The target is the type III secretion protein HrpB7 from Bradyrhizobium.

Target sequence: MRGMISDAVPRLLELRKLRHHRQQDILRARQLALESAAAAVETAAENHRAWRQKRLRLEAALYDSVIGETVAPGALVGLKAKMTSLHDHDQLLEKDIGTAVAEADQARQARDEACNIVRQTGKHFDKCEHLARALRDAAMRRPEQVCEDRVDTPRAAAALDLEEFQGCEG

Starting minibinder: MDEKEIEAIYEELYELQSILLDYLIDISVKNGGKLKSKDAEEEFDKVRKILKLYKVIVEAIEKR

A model of the two together, with the target as the first chain:
Amino acid sequence: MRGMISDAVPRLLELRKLRHHRQQDILRARQLALESAAAAVETAAENHRAWRQKRLRLEAALYDSVIGETVAPGALVGLKAKMTSLHDHDQLLEKDIGTAVAEADQARQARDEACNIVRQTGKHFDKCEHLARALRDAAMRRPEQVCEDRVDTPRAAAALDLEEFQGCEG
Amino acid sequence: MDEKEIEAIYEELYELQSILLDYLIDISVKNGGKLKSKDAEEEFDKVRKILKLYKVIVEAIEKR
């Protein structure tokens, strides 16, 4: 039994370590995705600001073409239609900002979840490593030759039972 | 003044502008399909004031 446990524990540690490293790689990918989404928010906001400046110039020119003139209702309807078109594009770009912000929030939540999973897999590896160390220490304290303890007992070493091995599952 | 407050002011000016243009269209239709700026001087003055306020806001933003 002890030889079989000794052989299995290094493999369990390696599996827990690989799982932890895999989750660290996922976290790294989520962080890069968040950075990309944050950059997209900034781009959408700049597009909107640039359009706002252009729109203000276009609207001023449209009003300058009408002020002080005799105007028919058809010309006023045409002016309003152009103003509405400029405003509608502004609203579209504002919606694009909202979409980019929502995607950045989703990327942030995914990064935060990956952080939690990395913490969990790190704890699971640490528990398994602690158990492996305890088993090695107990094996070294039970030589076949001599039993001479005054302060500790071989039965304390035997208290490293199957429940602690089961607690090393991830 | 933050960007959300500026956006709200811009939208209010756009809505006021739209209302005044609809009013001018109605007057033009009632006047046989034509409207001279002199005949609607008060209404055109309101449009001019909106445009001036619009330009003041743009210039304040660009100076920052």

All structures and outcomes here come from computing and comparing predicted interfaces, and none is measured.

Problem 1. Would the binder mutations Gln17Trp/Gly33Phe strengthen its grip on the target?

Solution. No, the predicted grip weakens. In the binder's first helix, Gln17 hydrogen-bonds to and rests against target Tyr63, while the binder's loop residue Gly33 only grazes target Ala72 and Pro73. With large aromatics at both sites, no reliable binding arrangement emerges. Crowding is possible, but this step cannot separate the two mutations. The starting sequence remains the working design.

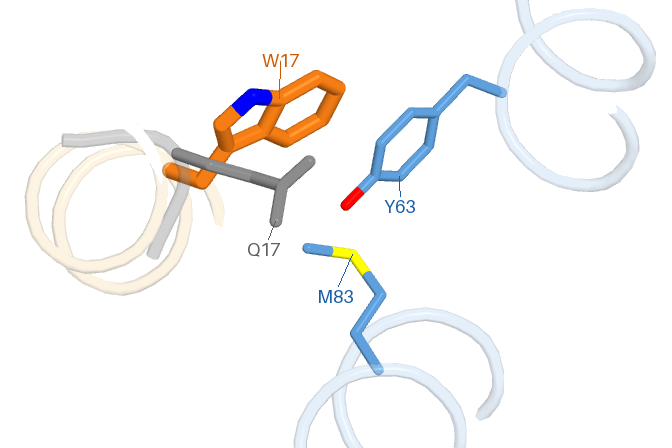
Gln17Trp beside target Tyr63 and Met83, with the old side chain gray, the new one orange and target residues blue. In every panel, a dashed line is a polar contact in that particular model; the discussion ignores those that don't recur across predictions.

Problem 2. Would the Ile25Leu/Val58Leu/Glu62Leu variant outcompete the working design for the target?

Solution. No, it is predicted to lose and is dropped. Binder Ile25 lies against target Leu76 and Val77, and in the binder's second helix Val58 meets target Leu56 and Glu62 meets target Gln53. The leucines reshape two hydrophobic contacts and remove a charge, but the modelled complex is too uncertain to show which matters.

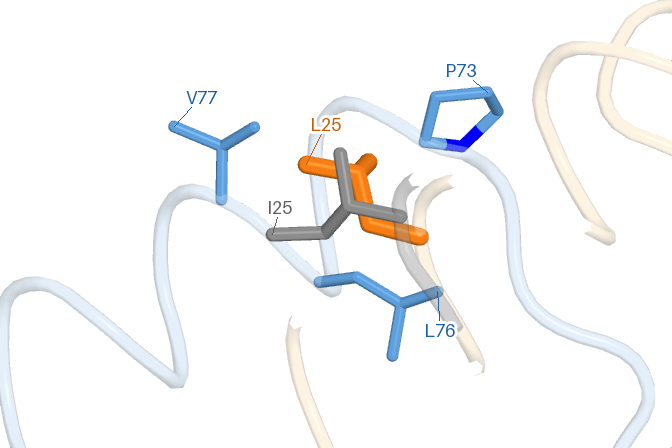
Ile25Leu near target Pro73, Leu76 and Val77.

Problem 3. Only variants that improve binding fit the budget. Does Glu3Lys qualify?

Solution. It doesn't; predicted binding is flat. Near the start of the binder's first helix, neither side chain keeps a steady contact with the target, which probably explains why reversing the charge matters so little. Binder Lys34 picks up a contact with target Thr70 without evident benefit. Glu3 stays in the binder.

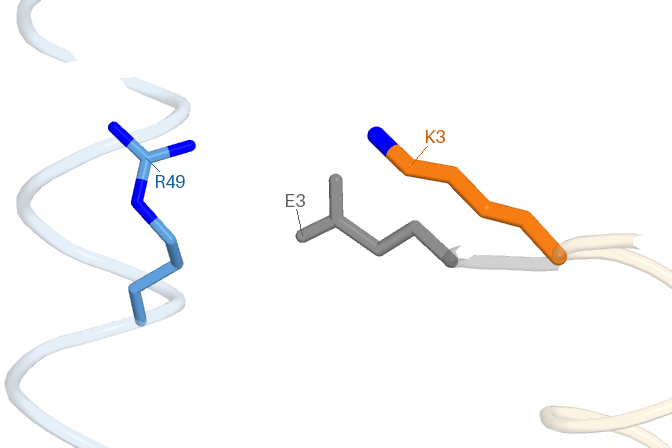
Glu3Lys with target Arg49.

Problem 4. Claim: the Ile25Phe/Tyr54Arg variant and the working design bind about equally. True or false?

Solution. False; the variant is predicted to bind better. Binder Tyr54 leans on target Leu56. Arginine keeps that contact and adds a salt bridge to target Glu59, plausibly outweighing repulsion from nearby target Arg55. At binder position 25, phenylalanine keeps target Val77 and trades target Leu76 for Pro73. Binder Tyr14, Ser37 and Phe44 also gain hydrogen bonds. Neither mutation can take sole credit, and both enter the working design.

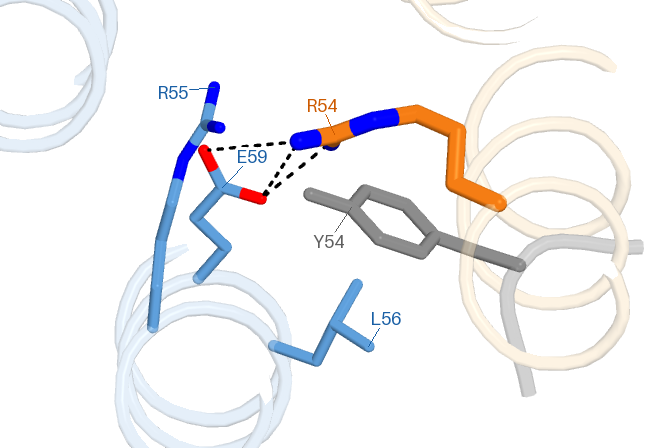
Tyr54Arg among target Arg55, Leu56 and Glu59.

Problem 5. Would Glu11Asp/Val47Lys tighten the binder's hold?

Solution. No, the predicted hold is far weaker, and the pair is discarded. Binder Glu11 hydrogen-bonds to target His87, and binder Val47 sits against target Tyr63. The variant cannot be placed with confidence, so any explanation is tentative: aspartate may be too short for the hydrogen bond, and lysine may bury a charge at a largely nonpolar contact.

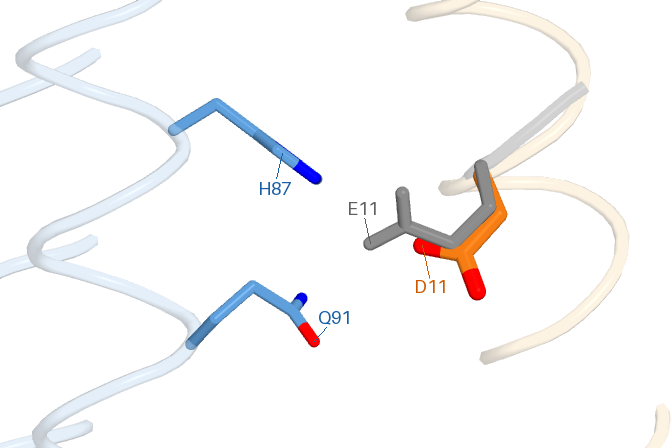
Glu11Asp near target His87 and Gln91.

Problem 6. Would Leu21Met/Phe25Leu/Phe44Trp beat the working design in a competition for the target?

Solution. No, it is expected to lose heavily and is not kept. In the binder's first helix, Met21 packs against target Leu79 and Lys80 where leucine makes only glancing contacts, and Leu25 adds target Leu76. In the second helix, however, tryptophan gives up phenylalanine's contacts with target Ile67 and Val71 while gaining target Val66. Binder Leu35 and Ser37 also lose hydrogen bonds to the target loop, which spans residues 67 to 72. Disturbing that loop may cost more than the added packing returns.

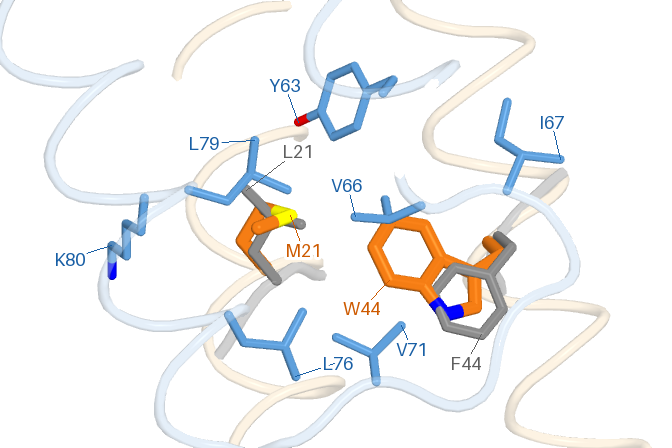
Phe44Trp and Leu21Met with target Tyr63, Val66, Ile67, Val71, Leu76, Leu79 and Lys80.

Problem 7. Does Glu7Pro/Tyr10Phe/Ser28Asn qualify for a budget reserved for stronger binders?

Solution. It doesn't; computed binding goes down, so the working design stands. All three sites lie in the binder's first helix. Proline removes a salt bridge to target Arg52 and may strain the helix, while phenylalanine lacks the hydroxyl to hydrogen-bond with target Arg55. Binder Asn28 gains a hydrogen bond to the backbone of target Val71, and binder Glu11 a salt bridge to target Arg55, but apparently these do not compensate.

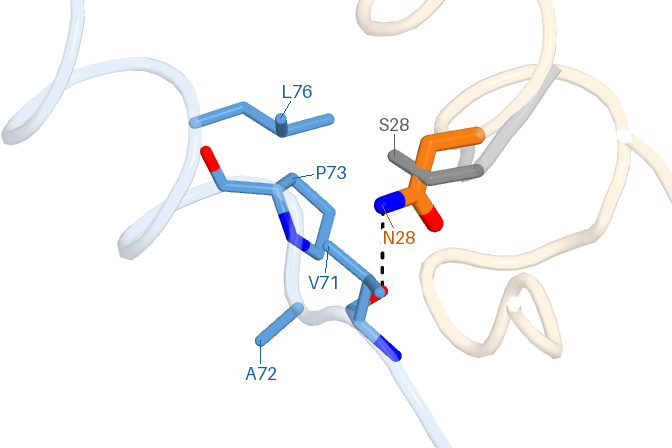
Ser28Asn beside target Val71, Ala72, Pro73 and Leu76.

Problem 8. True or false: Gln17Val/Phe44Tyr/Arg48Gln binds about as well as the working design.

Solution. True, the two are predicted to bind about equally, although the binder shifts position. Binder Arg48's salt bridge to target Asp64 gives way to glutamine's hydrogen bonds with the target backbone at Val66 and Gly68. Binder Tyr44 bonds to the backbone of target Glu69, and binder Val17 settles against target Met83. Gains and losses seem to cancel, and none of the mutations is adopted.

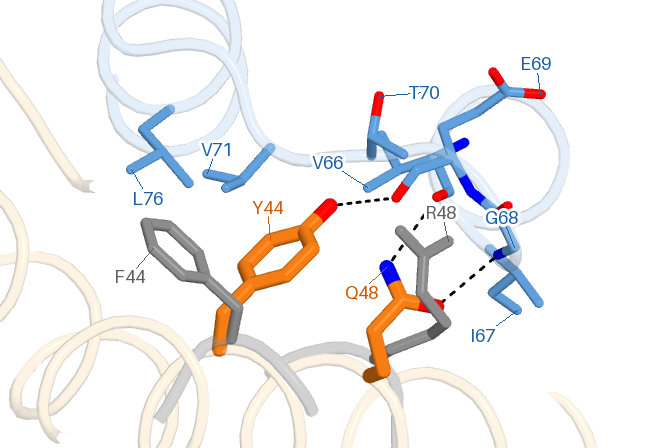
Phe44Tyr and Arg48Gln, with the old binder overlaid on the new pose, near target Val66 through Val71 and Leu76.

Problem 9. Would Leu35Gln strengthen how the binder grips the target?

Solution. No, it greatly weakens the modelled grip. Leu35, in the binder's loop, pairs backbone to backbone with target Val71. Glutamine holds no steady contact, and binder Ser37 loses its hydrogen bonds to target Gly68 and Glu69. Since glutamine has the same backbone atoms, the hydrophobic leucine side chain probably helps position the loop for pairing. Leucine is retained.

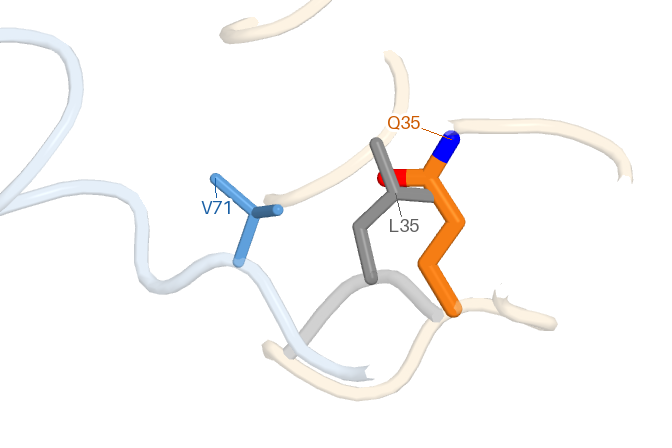
Leu35Gln with target Val71.

Problem 10. Would the Glu11Phe/Leu35Met/Arg54Gln variant outcompete the working design?

Solution. No, it is predicted to lose by a wide margin and is set aside. Phenylalanine cannot reproduce binder Glu11's hydrogen bond to target His87, glutamine cannot form a salt bridge with target Glu59, and methionine alters the loop residue paired with target Val71. No dependable structure results, so the blame cannot be divided.

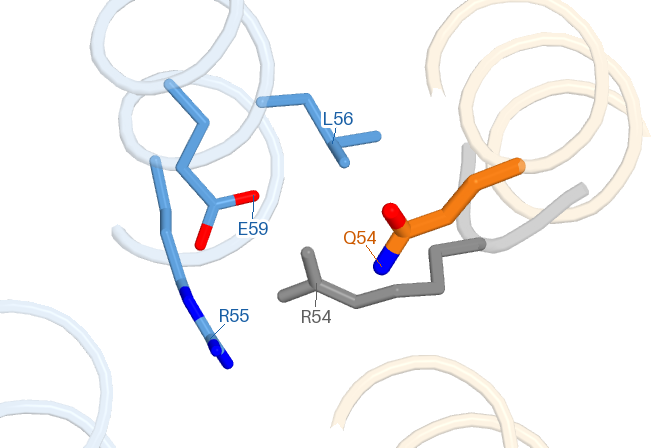
Arg54Gln near target Arg55, Leu56 and Glu59.

Problem 11. If only improvements in binding are funded, does Gly33Phe alone qualify?

Solution. It doesn't; predicted binding falls, and glycine stays. The new ring lies against target Pro73, which glycine hardly reaches, while binder Tyr14 loses a hydrogen bond to the backbone of target Met83. These contacts do not clearly explain the result. The binder's loop may need a backbone shape that glycine adopts more easily.

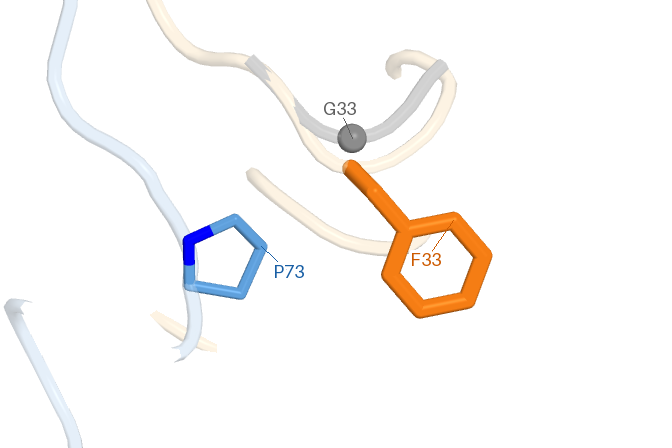
Gly33Phe beside target Pro73.

Problem 12. Claim: Glu62Leu alone leaves binding about where it is. True or false?

Solution. False; the variant is computed to bind worse and is rejected. Near the end of the binder's second helix, both side chains touch target Arg49 and Gln53, but only glutamate hydrogen-bonds to the latter. This polar, positively charged patch probably suits an acidic side chain better than a hydrocarbon.

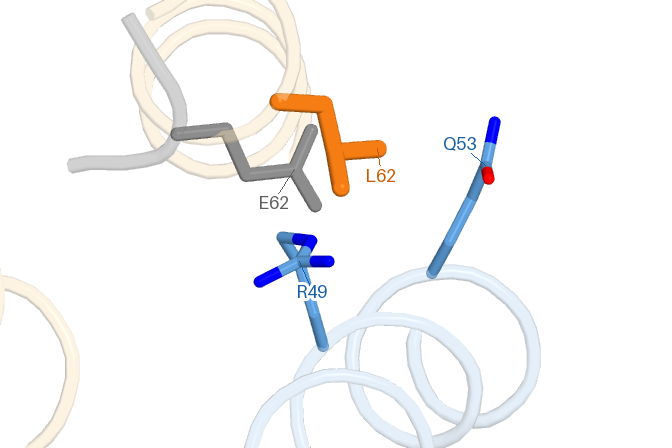
Glu62Leu with target Arg49 and Gln53.

Problem 13. Would Val47Leu give the binder a firmer grip?

Solution. Yes, it strengthens predicted binding. Both side chains rest on target Tyr63, but leucine reaches further, may fit the ring more snugly and generally favors a helix more than valine does. Binder Gln17 regains its hydrogen bond to that tyrosine and binder Leu21 its contact with target Lys80. Binder Tyr14 loses its bond to target Met83 here too, so that bond appears dispensable. The mutation joins the working design.

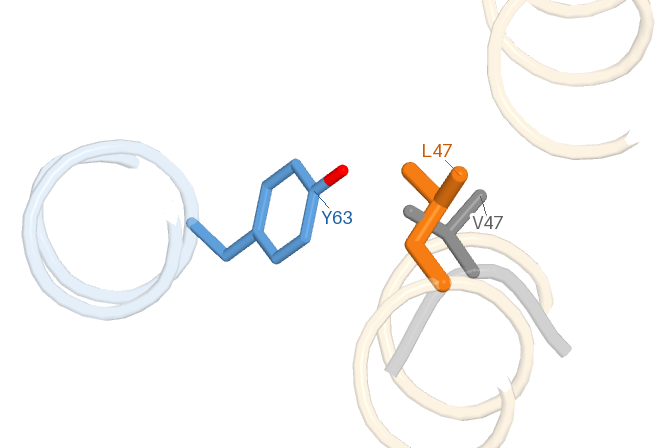
Val47Leu beside target Tyr63.

Problem 14. Would Val29Ala/Leu47Tyr win the target away from the working design?

Solution. No, it is expected to fall far behind, and neither mutation is kept. Alanine at binder position 29 nearly loses valine's contact with target Pro73. Binder Tyr47 still meets target Tyr63, but binder Gln17's hydrogen bond to that residue disappears. One side chain may be too small, the other too large, or both.

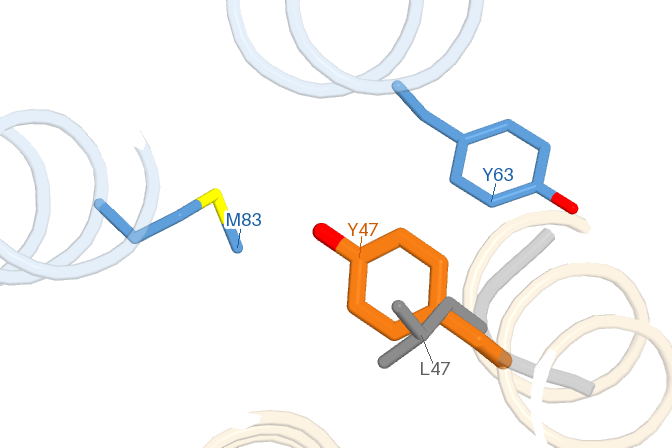
Leu47Tyr near target Tyr63 and Met83.

Problem 15. The budget covers only tighter binders. Does Tyr14Asn/Arg54His make the cut?

Solution. It doesn't; modelled binding drops sharply, leaving the working design unchanged. Binder Tyr14 lies across target Met83 and His87. Asparagine gains hydrogen bonds to target Arg55 and His87 but lets go of the methionine. Histidine at binder position 54, usually neutral, replaces the salt bridge to target Glu59 with a hydrogen bond. The new bonds seem a poor exchange for aromatic packing and charge pairing.

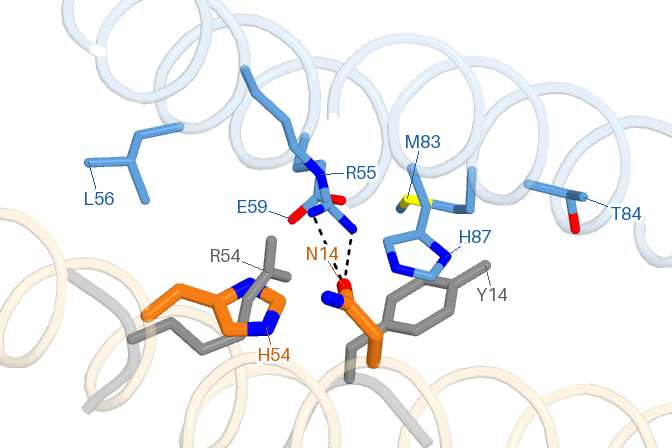
Tyr14Asn and Arg54His with target Arg55, Leu56, Glu59, Met83, Thr84 and His87.

Problem 16. Claim: Ser18Met/Phe25Ile/Ser37Pro and the working design bind about equally. True or false?

Solution. False; the variant is predicted to bind better, and all three mutations are kept. Binder Met18 trades serine's hydrogen bond to target Lys80 for packing against target Lys80 and Met83. Binder Pro37, early in the second helix, gives up hydrogen bonds to the target loop and nestles against its Gly68, Glu69 and Thr70. Binder position 25 returns to isoleucine, touching target Leu76 and Val77. Broader packing and a stiffer helix start may help, though no mutation is tested alone.

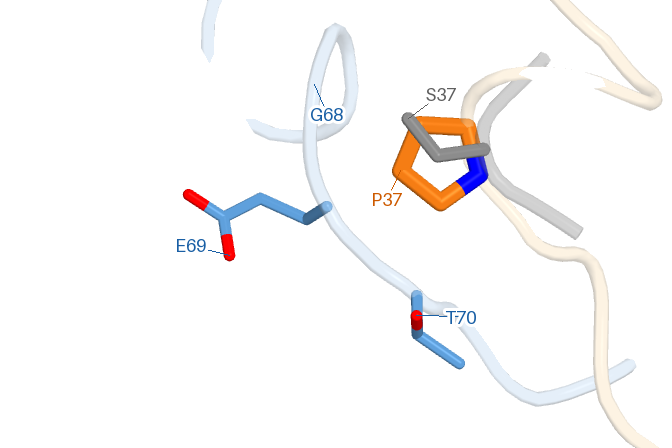
Ser37Pro beside target Gly68, Glu69 and Thr70.

This working design is the best overall and is predicted to bind far better than the start, from which it differs by Ser18Met/Ser37Pro/Val47Leu/Tyr54Arg.

Final sequence: MDEKEIEAIYEELYELQMILLDYLIDISVKNGGKLKPKDAEEEFDKLRKILKLRKVIVEAIEKR

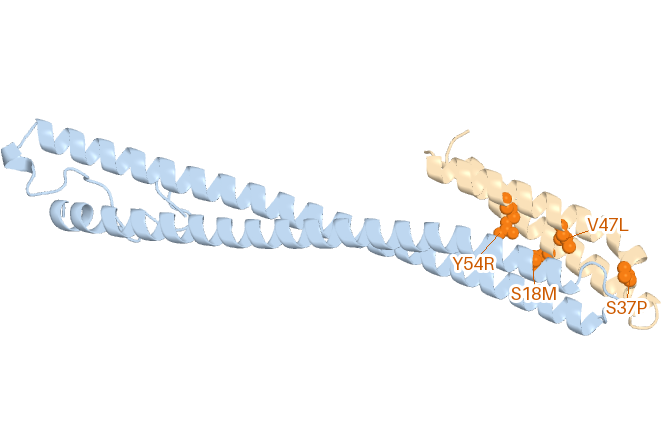
The final complex, with the target pale blue, the binder pale orange and side chains that differ from the start as orange spheres.

For this target, the predictions favor a closely fitted hydrophobic center. The clearest evidence is for leucine at binder position 47, against target Tyr63. The binder's Tyr14, Met18, Leu21, Ile25 and Val29 line the target helix from Pro73 to His87, with phenylalanine also tolerated at binder position 25. At the target loop, the favored binder residues are Gly33 and Leu35, each supported by a single mutation, along with Pro37 and Phe44, for which the evidence is less direct.

Around that center, the predictions favor polar partners: binder Glu62 with target Gln53 and, judging from combined mutations, binder Arg54 with target Glu59, binder Glu7 with target Arg52 and binder Glu11 with target His87. In the binder, they argue against a bulky ring at position 33, glutamine at 35 and leucine at 62. More tentatively, they discourage lysine or tyrosine at 47, tryptophan at 44 and smaller side chains at 14 and 29.